Nanobody design against a Bacteroidota nucleotidyltransferase substrate binding protein

Target sequence: MENEDIRWVQRFNNFNKALNSLGVAIEEFREDENDEIVKVGMIKFFEMTYELAWNTMKDYYENQGETGIQGSKDAIKLSFTRGLITDAQKWFDMVDSRKLSVHTYDEDTANEVAKDIVDTYYNLFIQLQTRLQLEKLSS

Starting nanobody, numbered sequentially along the chain like the target: QVQLAESGGGLVQPGGSLRLSCSASGGTSRIQAMGWYRQAPGKQRELVASIPVRVAGNTNYADSVKGRFTISRDNVEKRVYLEMNNLKPEDTAVYYCNAIDVYDSYWGQGTQVTVSS

All structures and binding effects here come from computation, with none measured.

1. What does Ala33Thr+Val55Ile do to the nanobody? Ala33 in CDR1 grazes target Ile126, and Val55 in CDR2 packs against target Gly23, Ile26, Glu27 and Tyr122. Predicted affinity increases, making this the working design. Ile55 keeps the same partners, while Thr33 takes over from binder Gln32 in hydrogen bonding to target Gln129. The new hydroxyl may help, though neither substitution is tested alone.

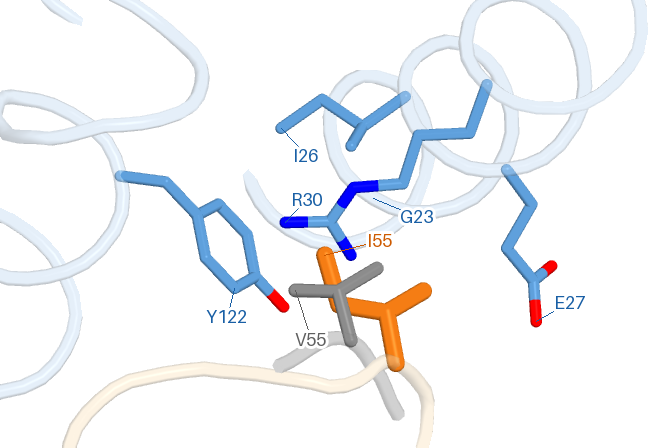
Val55Ile beside target Gly23, Ile26, Glu27 and Tyr122, with the old side chain gray, the new one orange and target residues blue. Throughout, dashed lines are the polar contacts of just the one model drawn; only those that persist from model to model count as bonds in the text.

2. How does Asn98Arg fare in CDR3, where Asn98 hydrogen bonds to target Gln133? Predicted binding is sharply reduced, and the working design stays. No reliable pose emerges, but a long, charged side chain may not fit where a short amide sits.

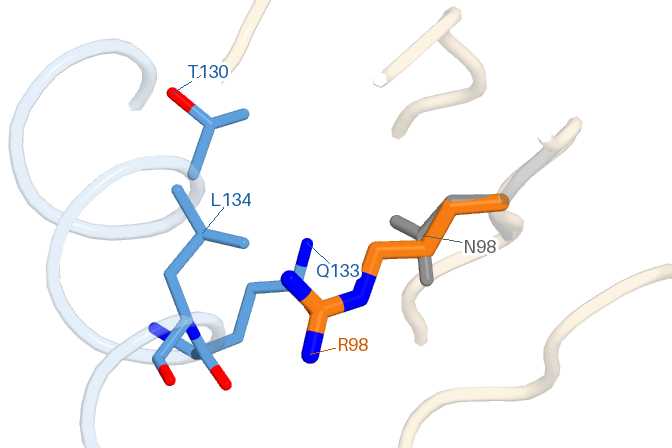
Asn98Arg, overlaid on the earlier pose, near target Thr130, Gln133 and Leu134.

3. What follows from Gln32His+Ser50Gln+Arg54His+Asp101Thr? Gln32 packs against target Asn20 and hydrogen bonds to its backbone. The others only brush the target: Ser50 at Thr130, Arg54 around Gly23 and Glu27, and Asp101 at Asn16. Predicted affinity decreases, so the set is dropped. The pose is too uncertain to show which substitution is responsible.

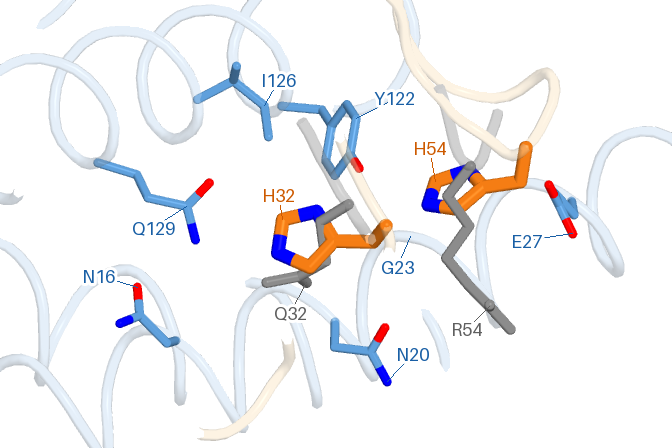
Gln32His and Arg54His near target Asn16, Asn20, Gly23 and Glu27.

4. What about Ser29Phe+Arg30Asp+Val53Ile+Ile55Val? Of these binder residues only Ile55 has steady contacts, with target Gly23, Ile26, Glu27 and Tyr122. Predicted binding is improved, and all four are carried forward. Val55 touches the same residues, the other three still make no lasting contact, and binder Gln32 loses its hydrogen bond. The contacts do not explain the gain.

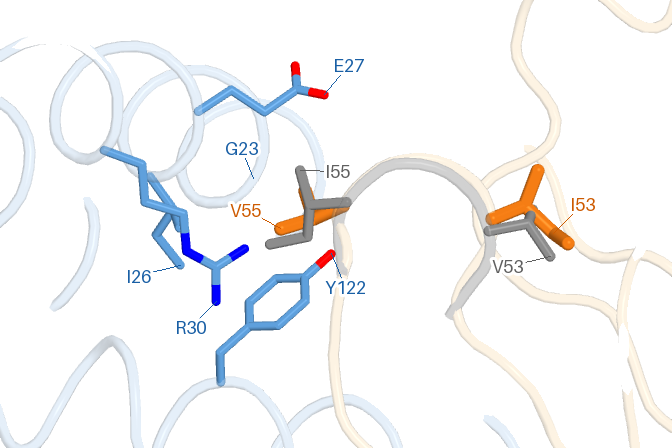
Ile55Val and Val53Ile, shown with target Gly23, Ile26, Glu27 and Tyr122.

5. What is the effect of Ser50Asn in CDR2, where serine lightly touches target Thr130? The working design stands, because predicted affinity decreases. Asn50 gains a hydrogen bond to Thr130, but binder Ile100 stops packing there. A larger side chain may disturb its neighbors more than the bond repays.

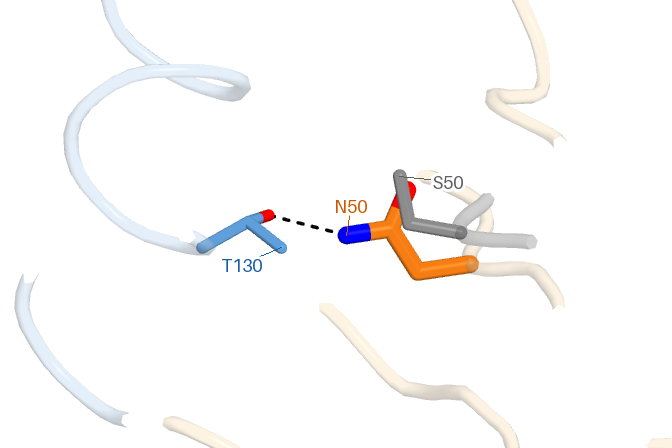
Ser50Asn next to target Thr130.

6. How does the design respond to Val55Leu+Val102Ala? Val55 rests on target Gly23, Ile26, Glu27 and Tyr122, and Val102 in CDR3 on target Asn20. Predicted binding is reduced, and neither is kept. Leu55 trades Gly23 and Glu27 for target Arg30, Ala102 packs on target Lys17 instead, and binder Asp104 loses a salt bridge to target Lys136. Position 55 may prefer a beta-branched shape, though the smaller Ala102 could also be responsible.

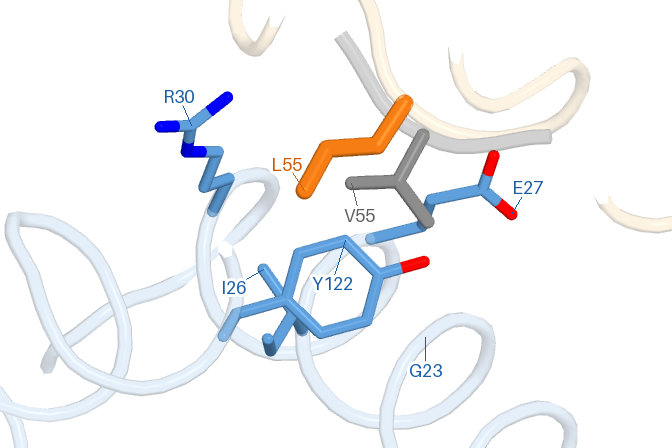
Val55Leu among target Gly23, Ile26, Glu27, Arg30 and Tyr122.

7. What happens with Gln32Arg, given that Gln32 packs against target Asn20? Predicted affinity decreases steeply, and the substitution is discarded. The complex cannot be modelled with confidence; arginine's length and charge may be hard to accommodate here.

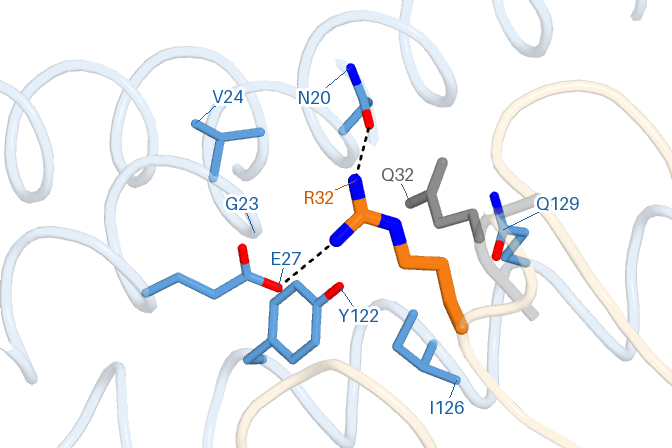
Gln32Arg with target Asn20, Tyr122, Ile126 and Gln129.

8. Where does Ser50Arg+Asn58Arg+Ile100Thr+Ser105Phe lead? Ser50 skims target Thr130, and Asn58 skims target Asp119 and Asn123. In CDR3, Ile100 packs on target Gln129, Thr130 and Gln133, and Ser105 hydrogen bonds to Gln133. Predicted binding is greatly reduced, so the working design remains. There is no dependable pose, but lost nonpolar packing, a lost hydroxyl and added bulk are all plausible causes.

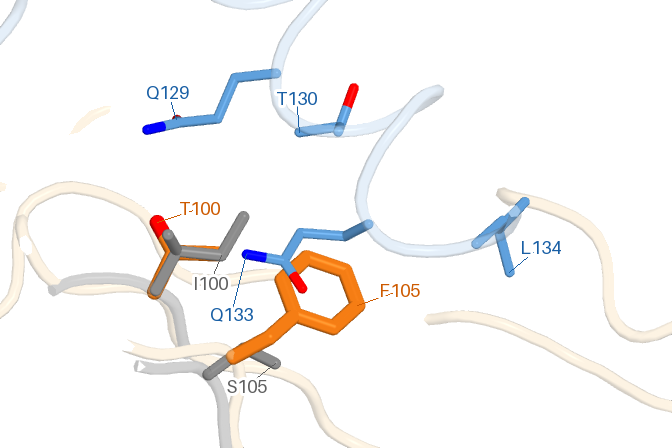
Ile100Thr and Ser105Phe, overlaid on the earlier pose, by target Gln129, Thr130, Gln133 and Leu134.

9. How does Ser50Leu compare with serine and its faint contact with target Thr130? Predicted affinity decreases, and serine stays. Leu50 packs on target Ile126 and Thr130, yet binder Arg45 loses target Leu134 and Leu137, and binder Val55 loses target Glu27. As with asparagine, extra size here seems to cost contacts elsewhere.

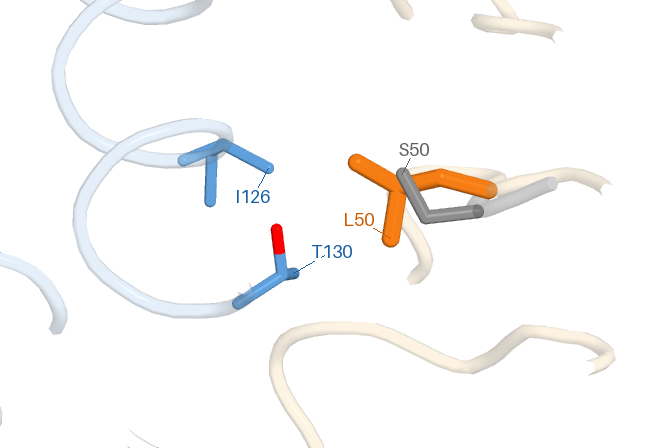
Ser50Leu beside target Ile126 and Thr130.

10. What comes of Ala56Tyr+Asn58Leu+Ile100Phe+Ser105Ala? Ala56 makes a backbone hydrogen bond to target Arg30, and Asn58 lies loosely by target Asp119 and Asn123. Ile100 and Ser105 both engage target Gln133, with Ile100 also covering Gln129 and Thr130. The set is rejected, as predicted binding is much reduced. The pose is again uncertain. This step shares changes at 100 and 105 with step 8, which casts suspicion on them without isolating either.

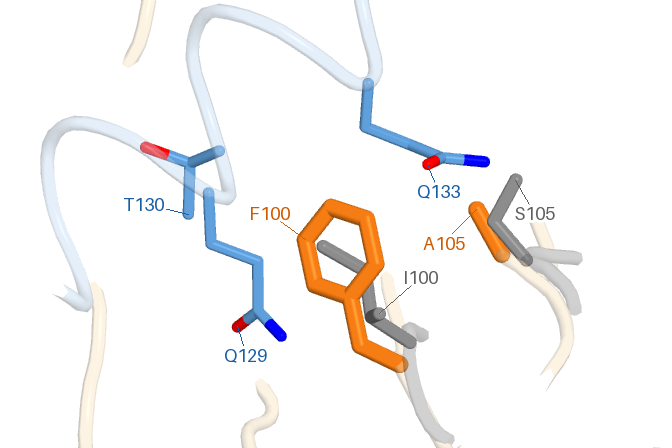
Ile100Phe and Ser105Ala near target Gln129, Thr130 and Gln133.

11. What does Gln32Leu do at the CDR1 contact with target Asn20? Predicted affinity increases, and Leu32 joins the working design. It packs against both Asn16 and Asn20, while binder Pro52 gains target Tyr122 and Ile126, though some contacts elsewhere lapse. Gln32 has no steady hydrogen bond by this stage, so a medium-sized nonpolar side chain probably fits this helix surface better.

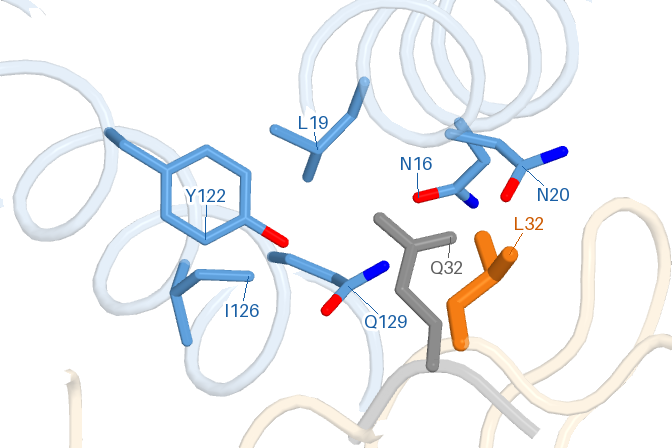
Gln32Leu among target Asn16, Leu19, Asn20 and Gln129.

12. And Asn58Leu alone, now that Asn58 in CDR2 packs on target Tyr122? Predicted binding is improved, so it is adopted. Leu58 covers Tyr122 and Asn123, and binder Val55 gains a backbone hydrogen bond to target Glu27. Leucine likely suits the aromatic ring better than an amide does, which suggests that the trouble in step 10 lay with other substitutions.

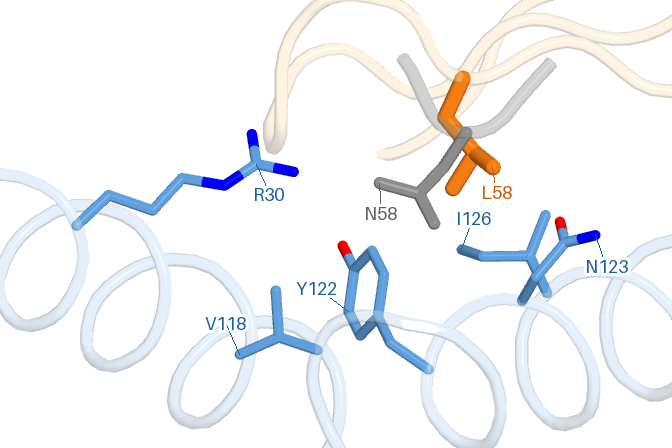
Asn58Leu beside target Val118, Tyr122, Asn123 and Ile126.

13. What results from Leu32Phe+Ala56Gly? Leu32 sits on target Asn16 and Asn20, while Ala56 just reaches target Arg30. There is a large decrease in predicted affinity, and both are set aside. The new residues keep those partners, but binder Tyr37 and Asn98 lose their hydrogen bonds to target Gln133. The bulky ring may shift the nanobody, or glycine may loosen CDR2.

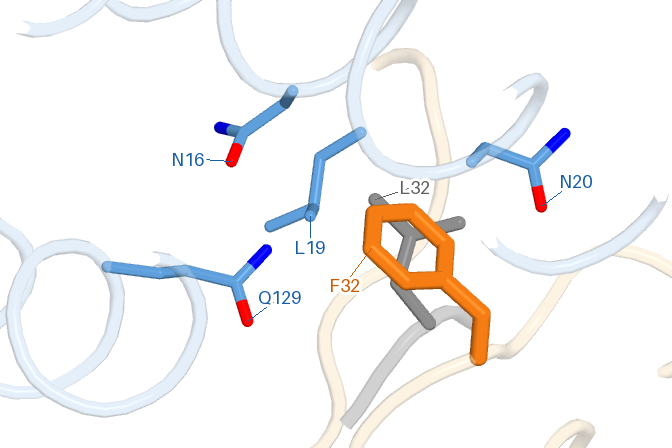
Leu32Phe with target Asn16, Leu19, Asn20 and Gln129.

14. How about Asp30Gly+Leu32Gln+Ala56Pro? Binder Asp30 has no stable contact, Leu32 packs on target Asn16 and Asn20, and Ala56 grazes target Arg30. Predicted binding is strongly reduced, leaving the working design in place. Gln32 hydrogen bonds to the Asn16 backbone, and the Pro56 backbone to target Arg30, but the same two bonds to Gln133 disappear. Undoing step 11 probably contributes, and altered loop flexibility may too.

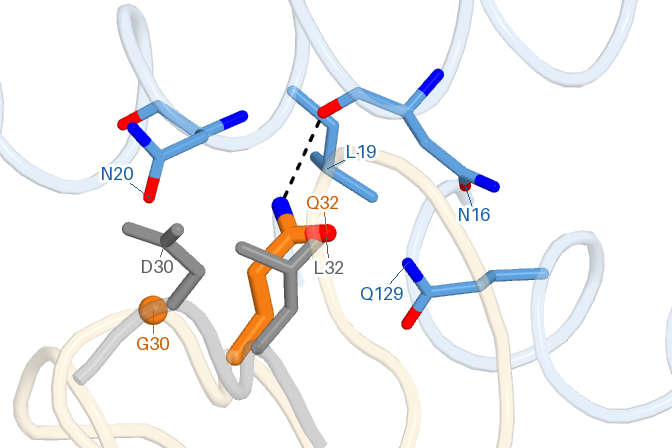
Leu32Gln and Asp30Gly, shown with target Asn16, Leu19, Asn20 and Gln129.

15. What does Pro52Ala+Arg54His+Tyr103Asn bring? Pro52 packs on target Ile126, and Tyr103 on target Asn13. Arg54 lies against target Gly23, Val24 and Glu27, forming a salt bridge with Glu27. Predicted affinity increases, and all three are kept. His54 retains that packing and hydrogen bonds to Asn20 and Glu27, while Ala52 and Asn103 largely leave the interface and binder Tyr37 loses its bond to Gln133. Histidine's two bonds may explain the gain, but its share is not isolated.

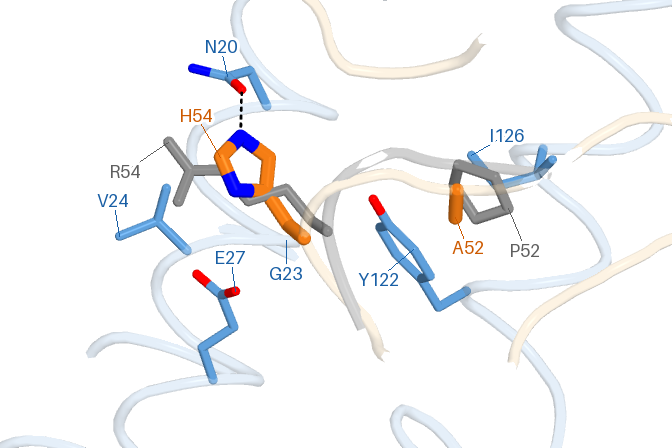
Arg54His and Pro52Ala near target Asn20, Gly23, Val24, Glu27 and Ile126.

Step 15 gives the best design overall, with a confidently modelled interface and predicted binding greatly improved over the start.

Final sequence: QVQLAESGGGLVQPGGSLRLSCSASGGTFDILTMGWYRQAPGKQRELVASIAIHVAGLTNYADSVKGRFTISRDNVEKRVYLEMNNLKPEDTAVYYCNAIDVNDSYWGQGTQVTVSS

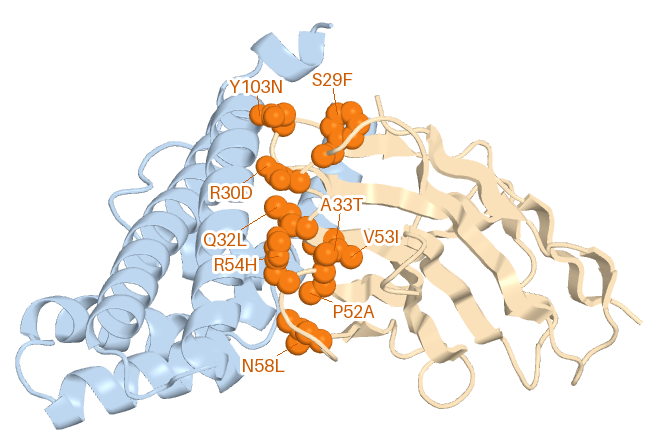
The final complex, with the target pale blue, the nanobody pale orange and side chains that differ from the start as orange spheres.

What does this target want from a binder? The predictions favor medium-sized aliphatic side chains against its helices: Leu32 by target Leu19 and Asn20, Leu58 on target Tyr122 and Asn123, and valine or isoleucine at 55 on target Ile26 and Tyr122. Only the two leucines are supported by single substitutions. The best design also keeps Ile100 on target Gln129 and Gln133, and Val102 on target Lys17 and Asn20, while framework Tyr37, Arg45 and Trp107 cover target Leu134 and Leu137.

Compact polar groups complete the modelled interface: Thr33 bonds to target Gln129, His54 to Asn20 and Glu27, Asn60 to Asn123 and Gln127, and Ser105 to Gln133, beside binder Asn98. The predictions favor keeping serine at 50 over anything larger and avoiding arginine at 32 or 98. Less certainly, they argue against aromatic rings at 32 and against replacing Ala56, Ile100 or Ser105, all tried only in combination.